# A minibinder and its interface with a WXG100 protein

The target is a WXG100 family type VII secretion target from Actinomycetes.

Target sequence: MAEIQVDYGQINTVASRLTTEGGEIKTTLIRLQGQVSELLTSSGGLWLQQSSPVMSAQYTEFNASLSSAIDNIGKFAESFNLIMQNLQSMDSELSKPPPPRPTPERARR

Starting binder: QKKKSKKSKKKLKKAKKVVKKLRKKFEKQEKDQEELIKLYTKFTGDPDSPEVQMYKSMFEQNNKENEETLKTLEKNL

Predicted structure:
């Protein structure tokens, strides 16, 4: 229950908040994707039919961009879970001589 | 025709409000990312550690992609 555990507690709190924020952003993006899709369809798409085929193609293209963003947010949110798991592993290892956690970039310096 | 056009404009306005909310959520995420980097740097004692640099790079890429997404949404809606 030493000073190291206090530091882990602060980091864990912010990482957990980032995980929650990632989920909220993903949910918001999914809702927006639904709204954009409705604008592109027949009942909501009268505005696009009157505007131009170019506008319809643009909305189709950026709806694909929304799908990509949703995927990236999900992957990013998973990274915060890994950070929290890494922090928990480091806390468990405090009674042992800790080797540095291997990462692909650490060996360069 | 005008009723349908008015419903479509109302739906577009709602989508624009969601984009504004999304920008605020990304801004909050960026602030919390900076706080995480600060805390982790303090924990490791080394701002140049591979772990801190990896998290910074990951966050910068995410923020770049978020800004690209927001710009596309704001331009096209």
């Amino acid at each position: 229950m030493a000073e190291i555990q206090v530091d882990y507690g602060q980091i864990n709190t912010v990482a957990s908040r980032l995980t929650t924020e990632g989920g909220e952003i993903k949910t918001t993006l999914i809702r927006l994707q639904g709204q954009v899709s409705e604008l592109l369809t027949s009942s909501g798409g009268l505005w696009l039919q009157q505007s131009s085929p170019v506008m319809s193609a643009q909305y189709t293209e950026f709806n694909a961009s929304l799908s990509s963003a949703i995927d990236n947010i999900g992957k990013f949110a998973e990274s915060f879970n890994l950070i929290m798991q890494n922090l928990q592993s480091m806390d468990s290892e405090l009674s042992k001589p800790p080797p540095p956690r291997p990462t692909p970039e650490r060996a360069r310096r | 025709q005008k009723k349908k056009s008015k419903k479509s404009k109302k739906k577009l306005k709602k989508a624009k409000k969601v984009v504004k909310k999304l920008r605020k959520k990304f801004e909050k995420q960026e602030k919390d990312q900076e706080e995480l980097i600060k805390l982790y740097t303090k924990f490791t004692g080394d701002p140049d550690s591979p772990e801190v640099q990896m998290y910074k790079s990951m966050f910068e890429q995410n923020n770049k992609e978020n800004e690209e997404t927001l710009k596309t949404l704001e331009k096209n809606l």

All structures and binding outcomes here come from computational prediction, not from measurement.

## The binder's ends and the face near target Arg17

Step 1 makes the binder substitutions Ser8→Gln and Thr69→Asp, and predicted binding is essentially unchanged. Ser8 only grazes target Leu39, whereas Gln8 rests against target Ser43. Asp69 meets target Ala69 just as threonine does. The starting design remains the baseline.

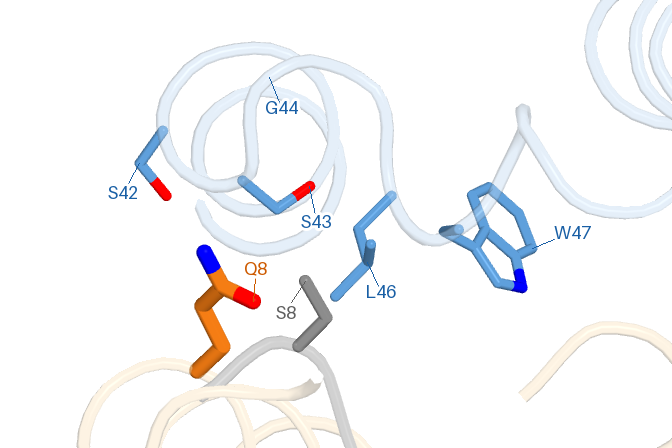
Ser8→Gln near target Ser43, Leu46 and Trp47, with the old side chain gray, the new one orange and target residues blue. Here and below, any dashes link polar atoms that lie close in one sampled model; the text follows the consensus of the predictions, so the two can differ.

Step 2 combines Leu22→Val, Asp32→Ala and Glu35→Ala, and comes out far behind in the prediction. In the baseline, Leu22 touches target Thr28 and Leu29, Asp32 forms a salt bridge with target Arg17, and Glu35 lies against target Val14. Shortening all three plausibly removes too much support, but the variant has no reliable placement to inspect.

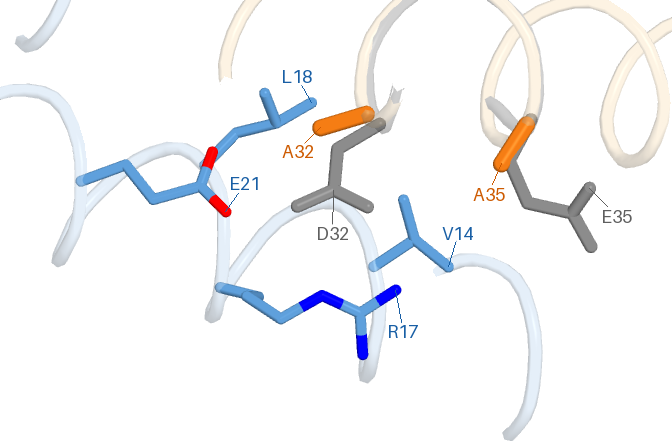
Asp32→Ala and Glu35→Ala, overlaid on the earlier pose, beside target Val14, Arg17, Leu18 and Glu21.

In step 3, Asn76→Lys with Leu77→Glu is predicted to weaken binding. Both original residues touch target Phe62, and Asn76 also makes a backbone hydrogen bond with target Tyr59. Neither replacement holds a lasting contact, suggesting that charged side chains suit this aromatic patch poorly.

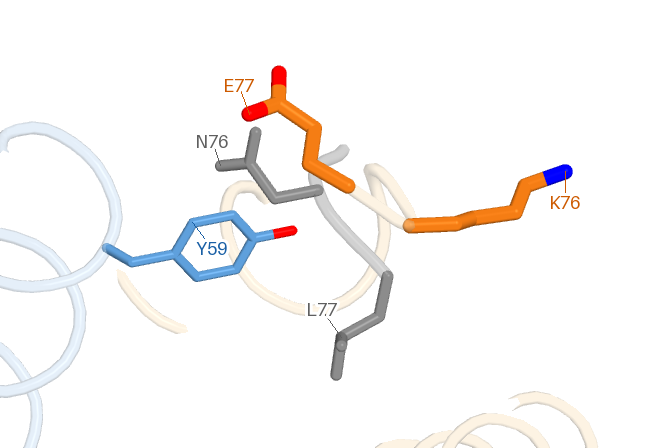
Asn76→Lys and Leu77→Glu near target Tyr59, with the old binder overlaid on the new pose.

Step 4, Phe43→Gln with Glu65→Gln, is a predicted tie. Phe43 sits against target Tyr8, Ile11 and Met90. Gln43 keeps the first two and reaches target Val6 and Leu94, perhaps offsetting the lost ring. Gln65 gives up the hydrogen bond to target Asn72.

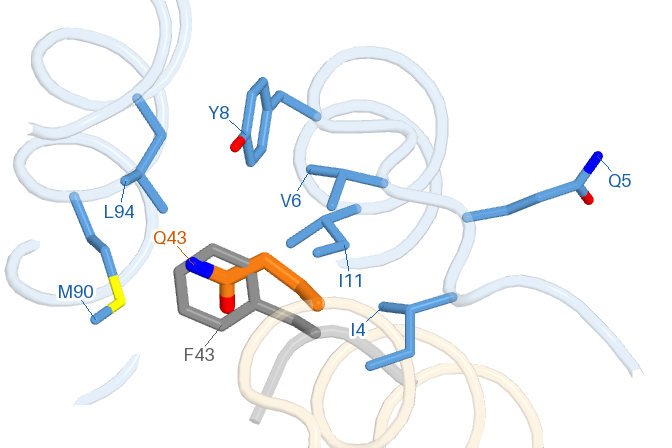
Phe43→Gln among target Val6, Tyr8, Ile11, Met90 and Leu94.

## Along target Ile25 and Leu32

Step 5 brings Val18→Ile, Lys25→Glu and Asn62→Glu, with no clear predicted change. The binder shifts, and Ile18 adds target Thr28 and Leu29 to its contact with target Leu32. Position 25 trades a salt bridge with target Glu24 for one with target Arg17, but approaches the like charge of target Glu21. Position 62 swaps packing against target Phe76 for a hydrogen bond to target Ser79. Gains and losses may cancel.

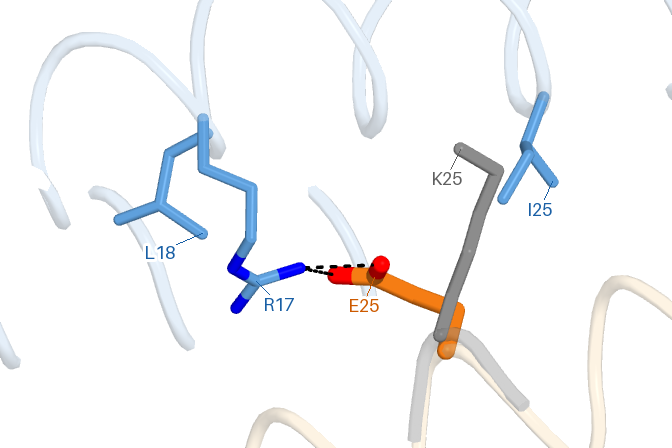
Lys25→Glu near target Arg17, Leu18 and Ile25, with the old binder overlaid on the new pose.

With Phe26→Leu and Leu73→Ile, step 6 stays level in the prediction. Position 26 still touches target Ile25, and position 73 still meets target Leu32, Phe62 and Leu66. Both sites appear to accept another sizeable hydrophobic side chain.

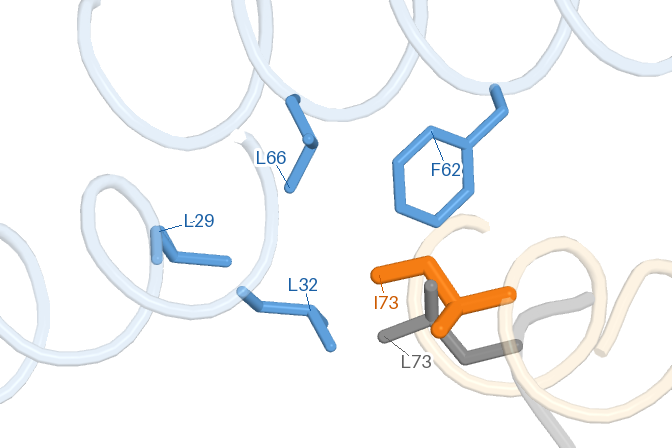
Leu73→Ile among target Leu29, Leu32, Phe62 and Leu66.

Step 7 pairs Val18→Ala with Glu51→Val, and the prediction hardly moves. Even alanine reaches target Leu32, while position 51 has no stable target contact before or after. Together with step 5, this suggests that size matters little at position 18.

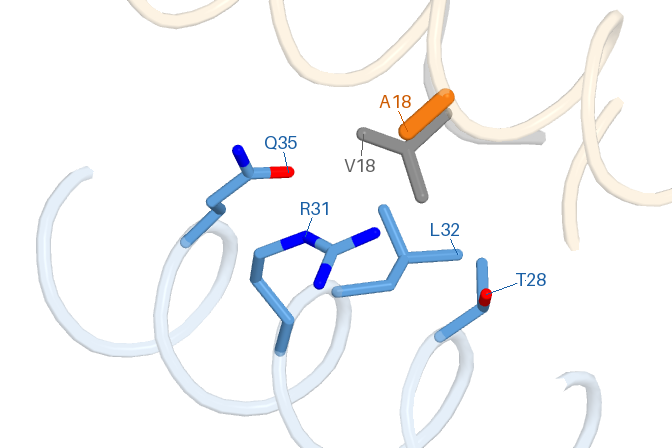
Val18→Ala beside target Thr28, Arg31, Leu32 and Gln35.

In step 8, Phe26→Ile and Pro50→Met leave predicted binding about the same. Isoleucine keeps the contact with target Ile25, another sign that the ring is dispensable. Neither residue at position 50 engages the target.

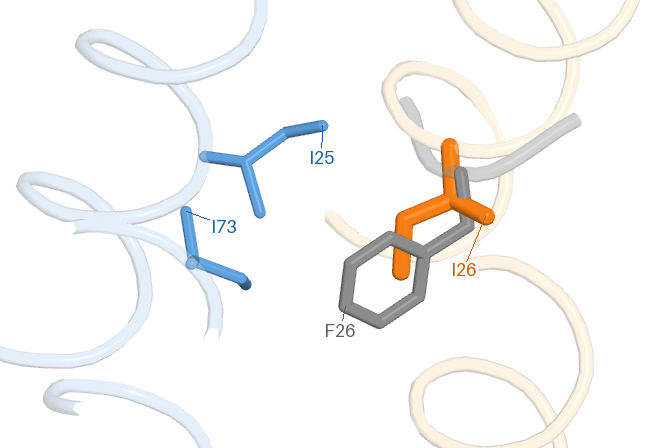
Phe26→Ile near target Ile25 and Ile73.

## Around target Val14, Leu18 and Phe80

Step 9, Lys28→Ala plus Leu39→Asn, comes out neither ahead nor behind in the prediction. Lys28's contact with target Glu21 fades, as does Leu39's packing against target Gln10 and Ile11. These contacts apparently contribute little.

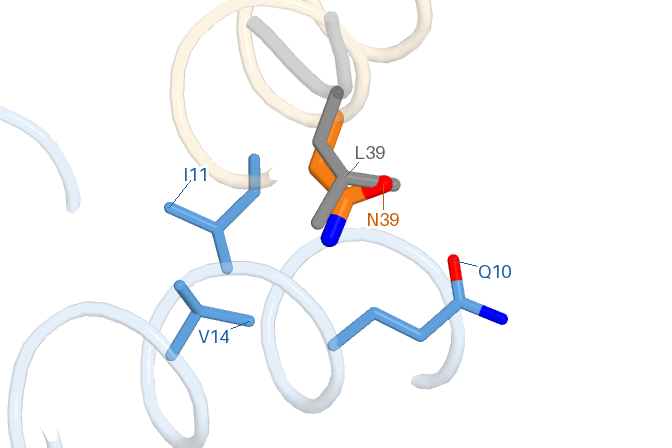
Leu39→Asn beside target Gln10, Ile11 and Val14.

Step 10 introduces Asp32→Ala and Gln33→His, and falls behind in the prediction. Ala32 retains only target Leu18, losing the salt bridge to target Arg17. His33 settles against that leucine, while binder Leu36 loses touch with it. Since step 2 also contains Ala32, the missing bridge is a likely cause, though neither step isolates it.

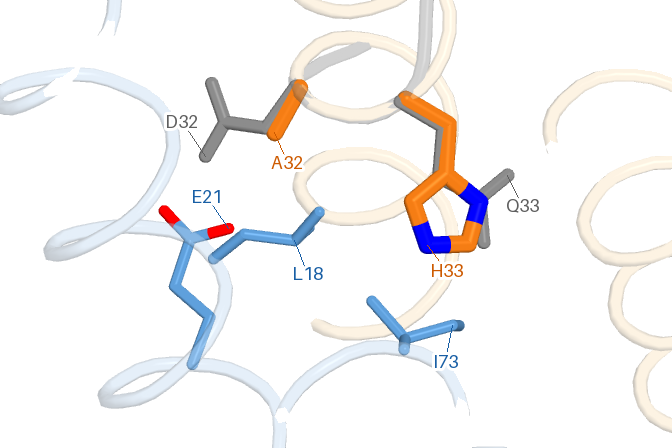
Asp32→Ala and Gln33→His near target Leu18, Glu21 and Ile73, with the old binder overlaid on the new pose.

In step 11, Ala15→Ser, Gln33→Asp and Leu36→Ala are predicted to weaken binding greatly. Ala15 and Gln33 only skim the target in the baseline, but Leu36 nestles against target Val14, Leu18 and Phe80. Alanine could leave a cavity there, with an unwelcome aspartate nearby. No dependable pose emerges to check that inference.

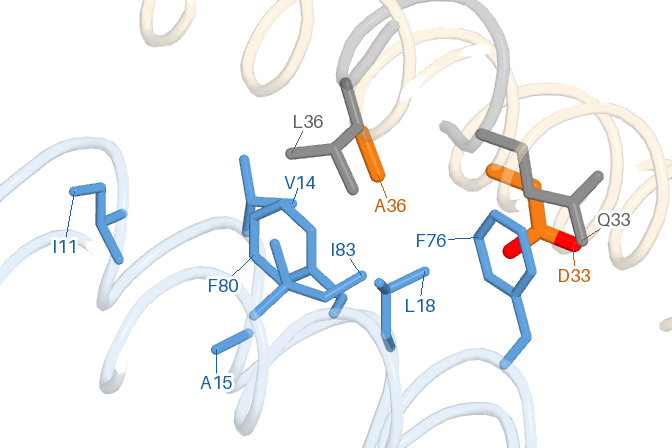
Leu36→Ala and Gln33→Asp near target Val14, Leu18, Phe76 and Phe80.

Step 12 makes Phe26→Ile, Gln29→Pro and Glu35→His, and predicted binding weakens. Ile26 now only brushes target Ile25. Pro29 leaves that residue for target Glu21 while keeping target Phe76, and His35 stays against target Val14. Ile26 is tolerated in step 8, so suspicion falls on the other two, especially proline, which lacks the backbone NH that a helix uses for hydrogen bonding.

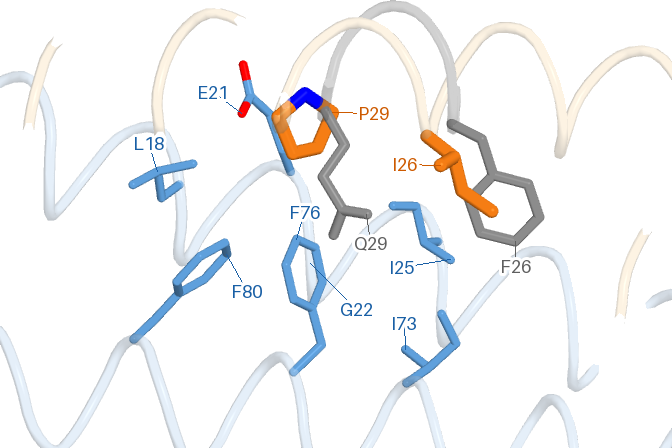
Gln29→Pro and Phe26→Ile near target Glu21, Ile25, Ile73 and Phe76.

## The patches around target Tyr59 and Phe76

Step 13, Lys11→Leu with Lys14→Glu, comes out ahead in the prediction. Lys11 forms a salt bridge with target Glu38 and touches target Leu39. As the binder shifts, Leu11 lodges against target Gln35, Val36, Leu39 and Tyr59, and binder Ser8 gains a backbone hydrogen bond with that tyrosine. Covering this largely nonpolar patch may be worth more than an exposed salt bridge. Glu14 makes no steady contact, though it could help indirectly in this lysine-rich helix. Both substitutions enter the baseline.

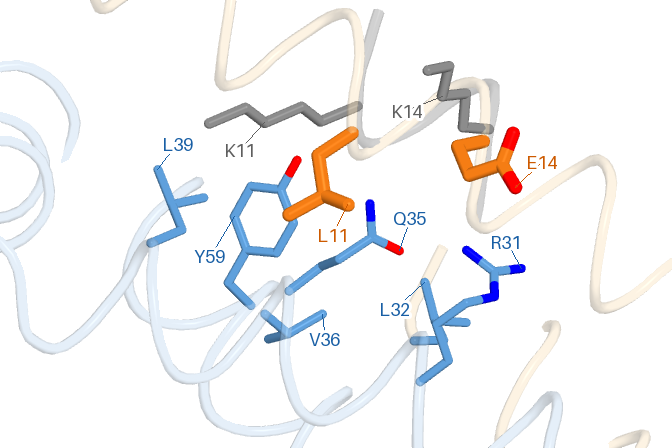
Lys11→Leu and Lys14→Glu near target Gln35, Val36, Leu39 and Tyr59, with the old binder overlaid on the new pose.

Step 14 adds Gln33→Glu and Asn62→Met, and the prediction is level with the new baseline. Position 33 moves from target Leu18 to Phe76, while Met62 keeps target Phe76 and adds Lys75. Binder Ser8 and Leu11 lose target Tyr59, possibly offsetting any gain.

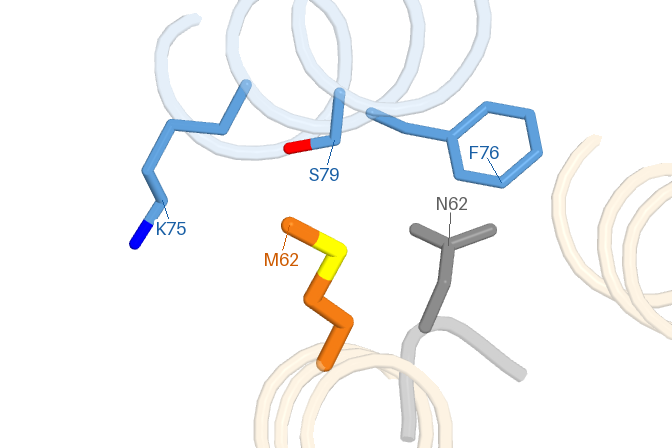
Asn62→Met beside target Lys75, Phe76 and Ser79.

In step 15, Leu12→Glu and Leu36→Met are predicted to weaken binding. Leu12 has a backbone hydrogen bond with target Tyr59, and Glu12 both hydrogen-bonds to and touches that residue, so these contacts do not explain the drop. Met36 keeps target Ile11 and Val14 but loses Phe80. As with alanine in step 11, the site may miss leucine's shape.

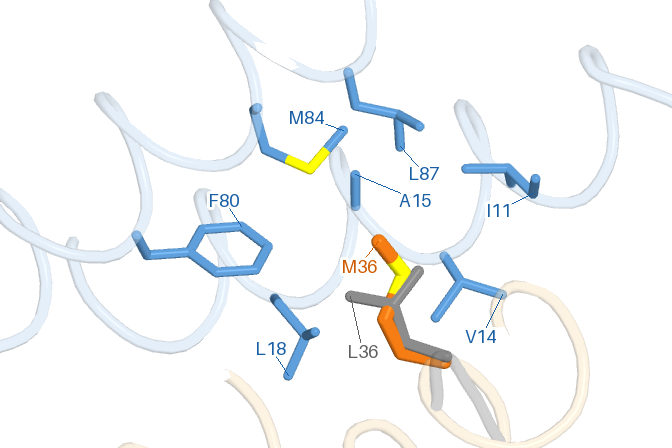
Leu36→Met among target Ile11, Val14, Leu18 and Phe80.

Step 16, Leu12→Pro with Phe43→Asp, lands behind the baseline in the prediction. Pro12 touches target Tyr59 without the backbone hydrogen bond, and may distort the helix. Asp43 hydrogen-bonds to target Tyr8 but gives up target Ile4, Met90 and Leu94. Glutamine is tolerated here in step 4, so any cost at position 43 may reflect aspartate's charge or short reach.

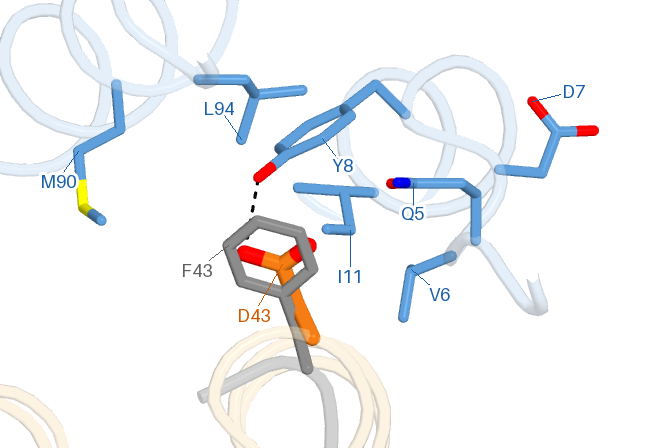
Phe43→Asp near target Val6, Tyr8, Met90 and Leu94.

Step 17 combines Ser8→Glu, Lys25→Glu and Leu73→Met, and is predicted to strengthen binding. The pose shifts again, and binder Leu11 leaves target Tyr59. Glu8 packs against and hydrogen-bonds to that tyrosine, where Ser8 has only a backbone bond. Glu25 keeps target Ile25 and gains a salt bridge with target Arg17, despite nearby Glu21. Met73 preserves leucine's contacts with target Phe62, Ser65 and Leu66. Step 5 includes Glu25 without a net gain, so its value may depend on context. All three are kept, and none can be credited alone.

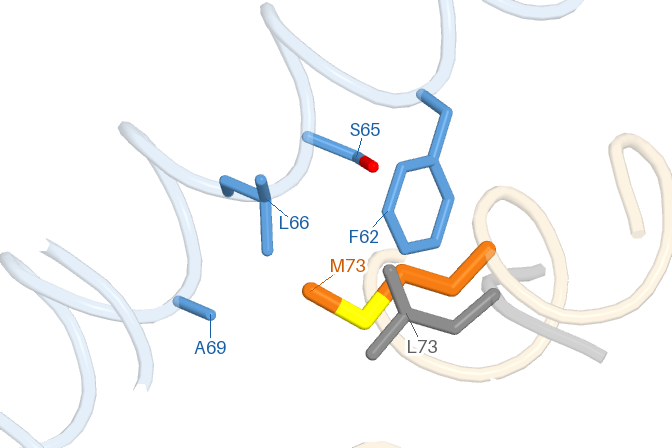
Leu73→Met beside target Phe62, Ser65, Leu66 and Ala69, with neighboring side chains drawn in close-up.

## The whole interface

The best design carries Ser8→Glu, Lys11→Leu, Lys14→Glu, Lys25→Glu and Leu73→Met. It comes out far ahead of the start in the prediction, with a confidently modelled interface.

Final binder: QKKKSKKEKKLLKEAKKVVKKLRKEFEKQEKDQEELIKLYTKFTGDPDSPEVQMYKSMFEQNNKENEETLKTMEKNL

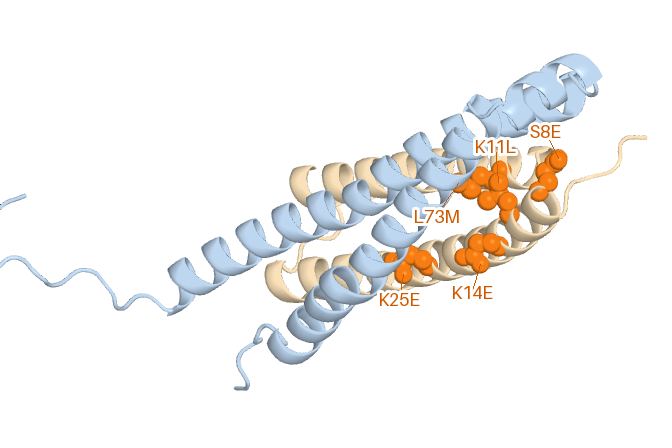
The final complex, with the target pale blue, the binder pale orange and side chains that differ from the start as orange spheres.

The predictions favor a binder that covers the target's long hydrophobic face. That means leucine at binder position 11 against target Gln35 and Val36, leucine at 22 against target Leu29 and Ile73, and leucine at 36 against target Phe80 and Ile83. Sizeable nonpolar residues at 73 and 77 suit target Phe62. Binder Tyr40, Tyr55 and Phe59 also cover target Ile83, although no step varies them.

Among polar contacts, the predictions favor Asp32 facing target Arg17, joined in the final pose by Glu25, and Glu8 hydrogen-bonding to target Tyr59. Binder positions 18 and 26 accept several hydrophobic shapes, and 43 accepts glutamine as well as phenylalanine.

The changes to avoid, each seen only in combination, are removing Asp32, replacing Leu12 or Leu36, putting proline inside the first helix, and placing charges at 76 and 77 or aspartate at 43.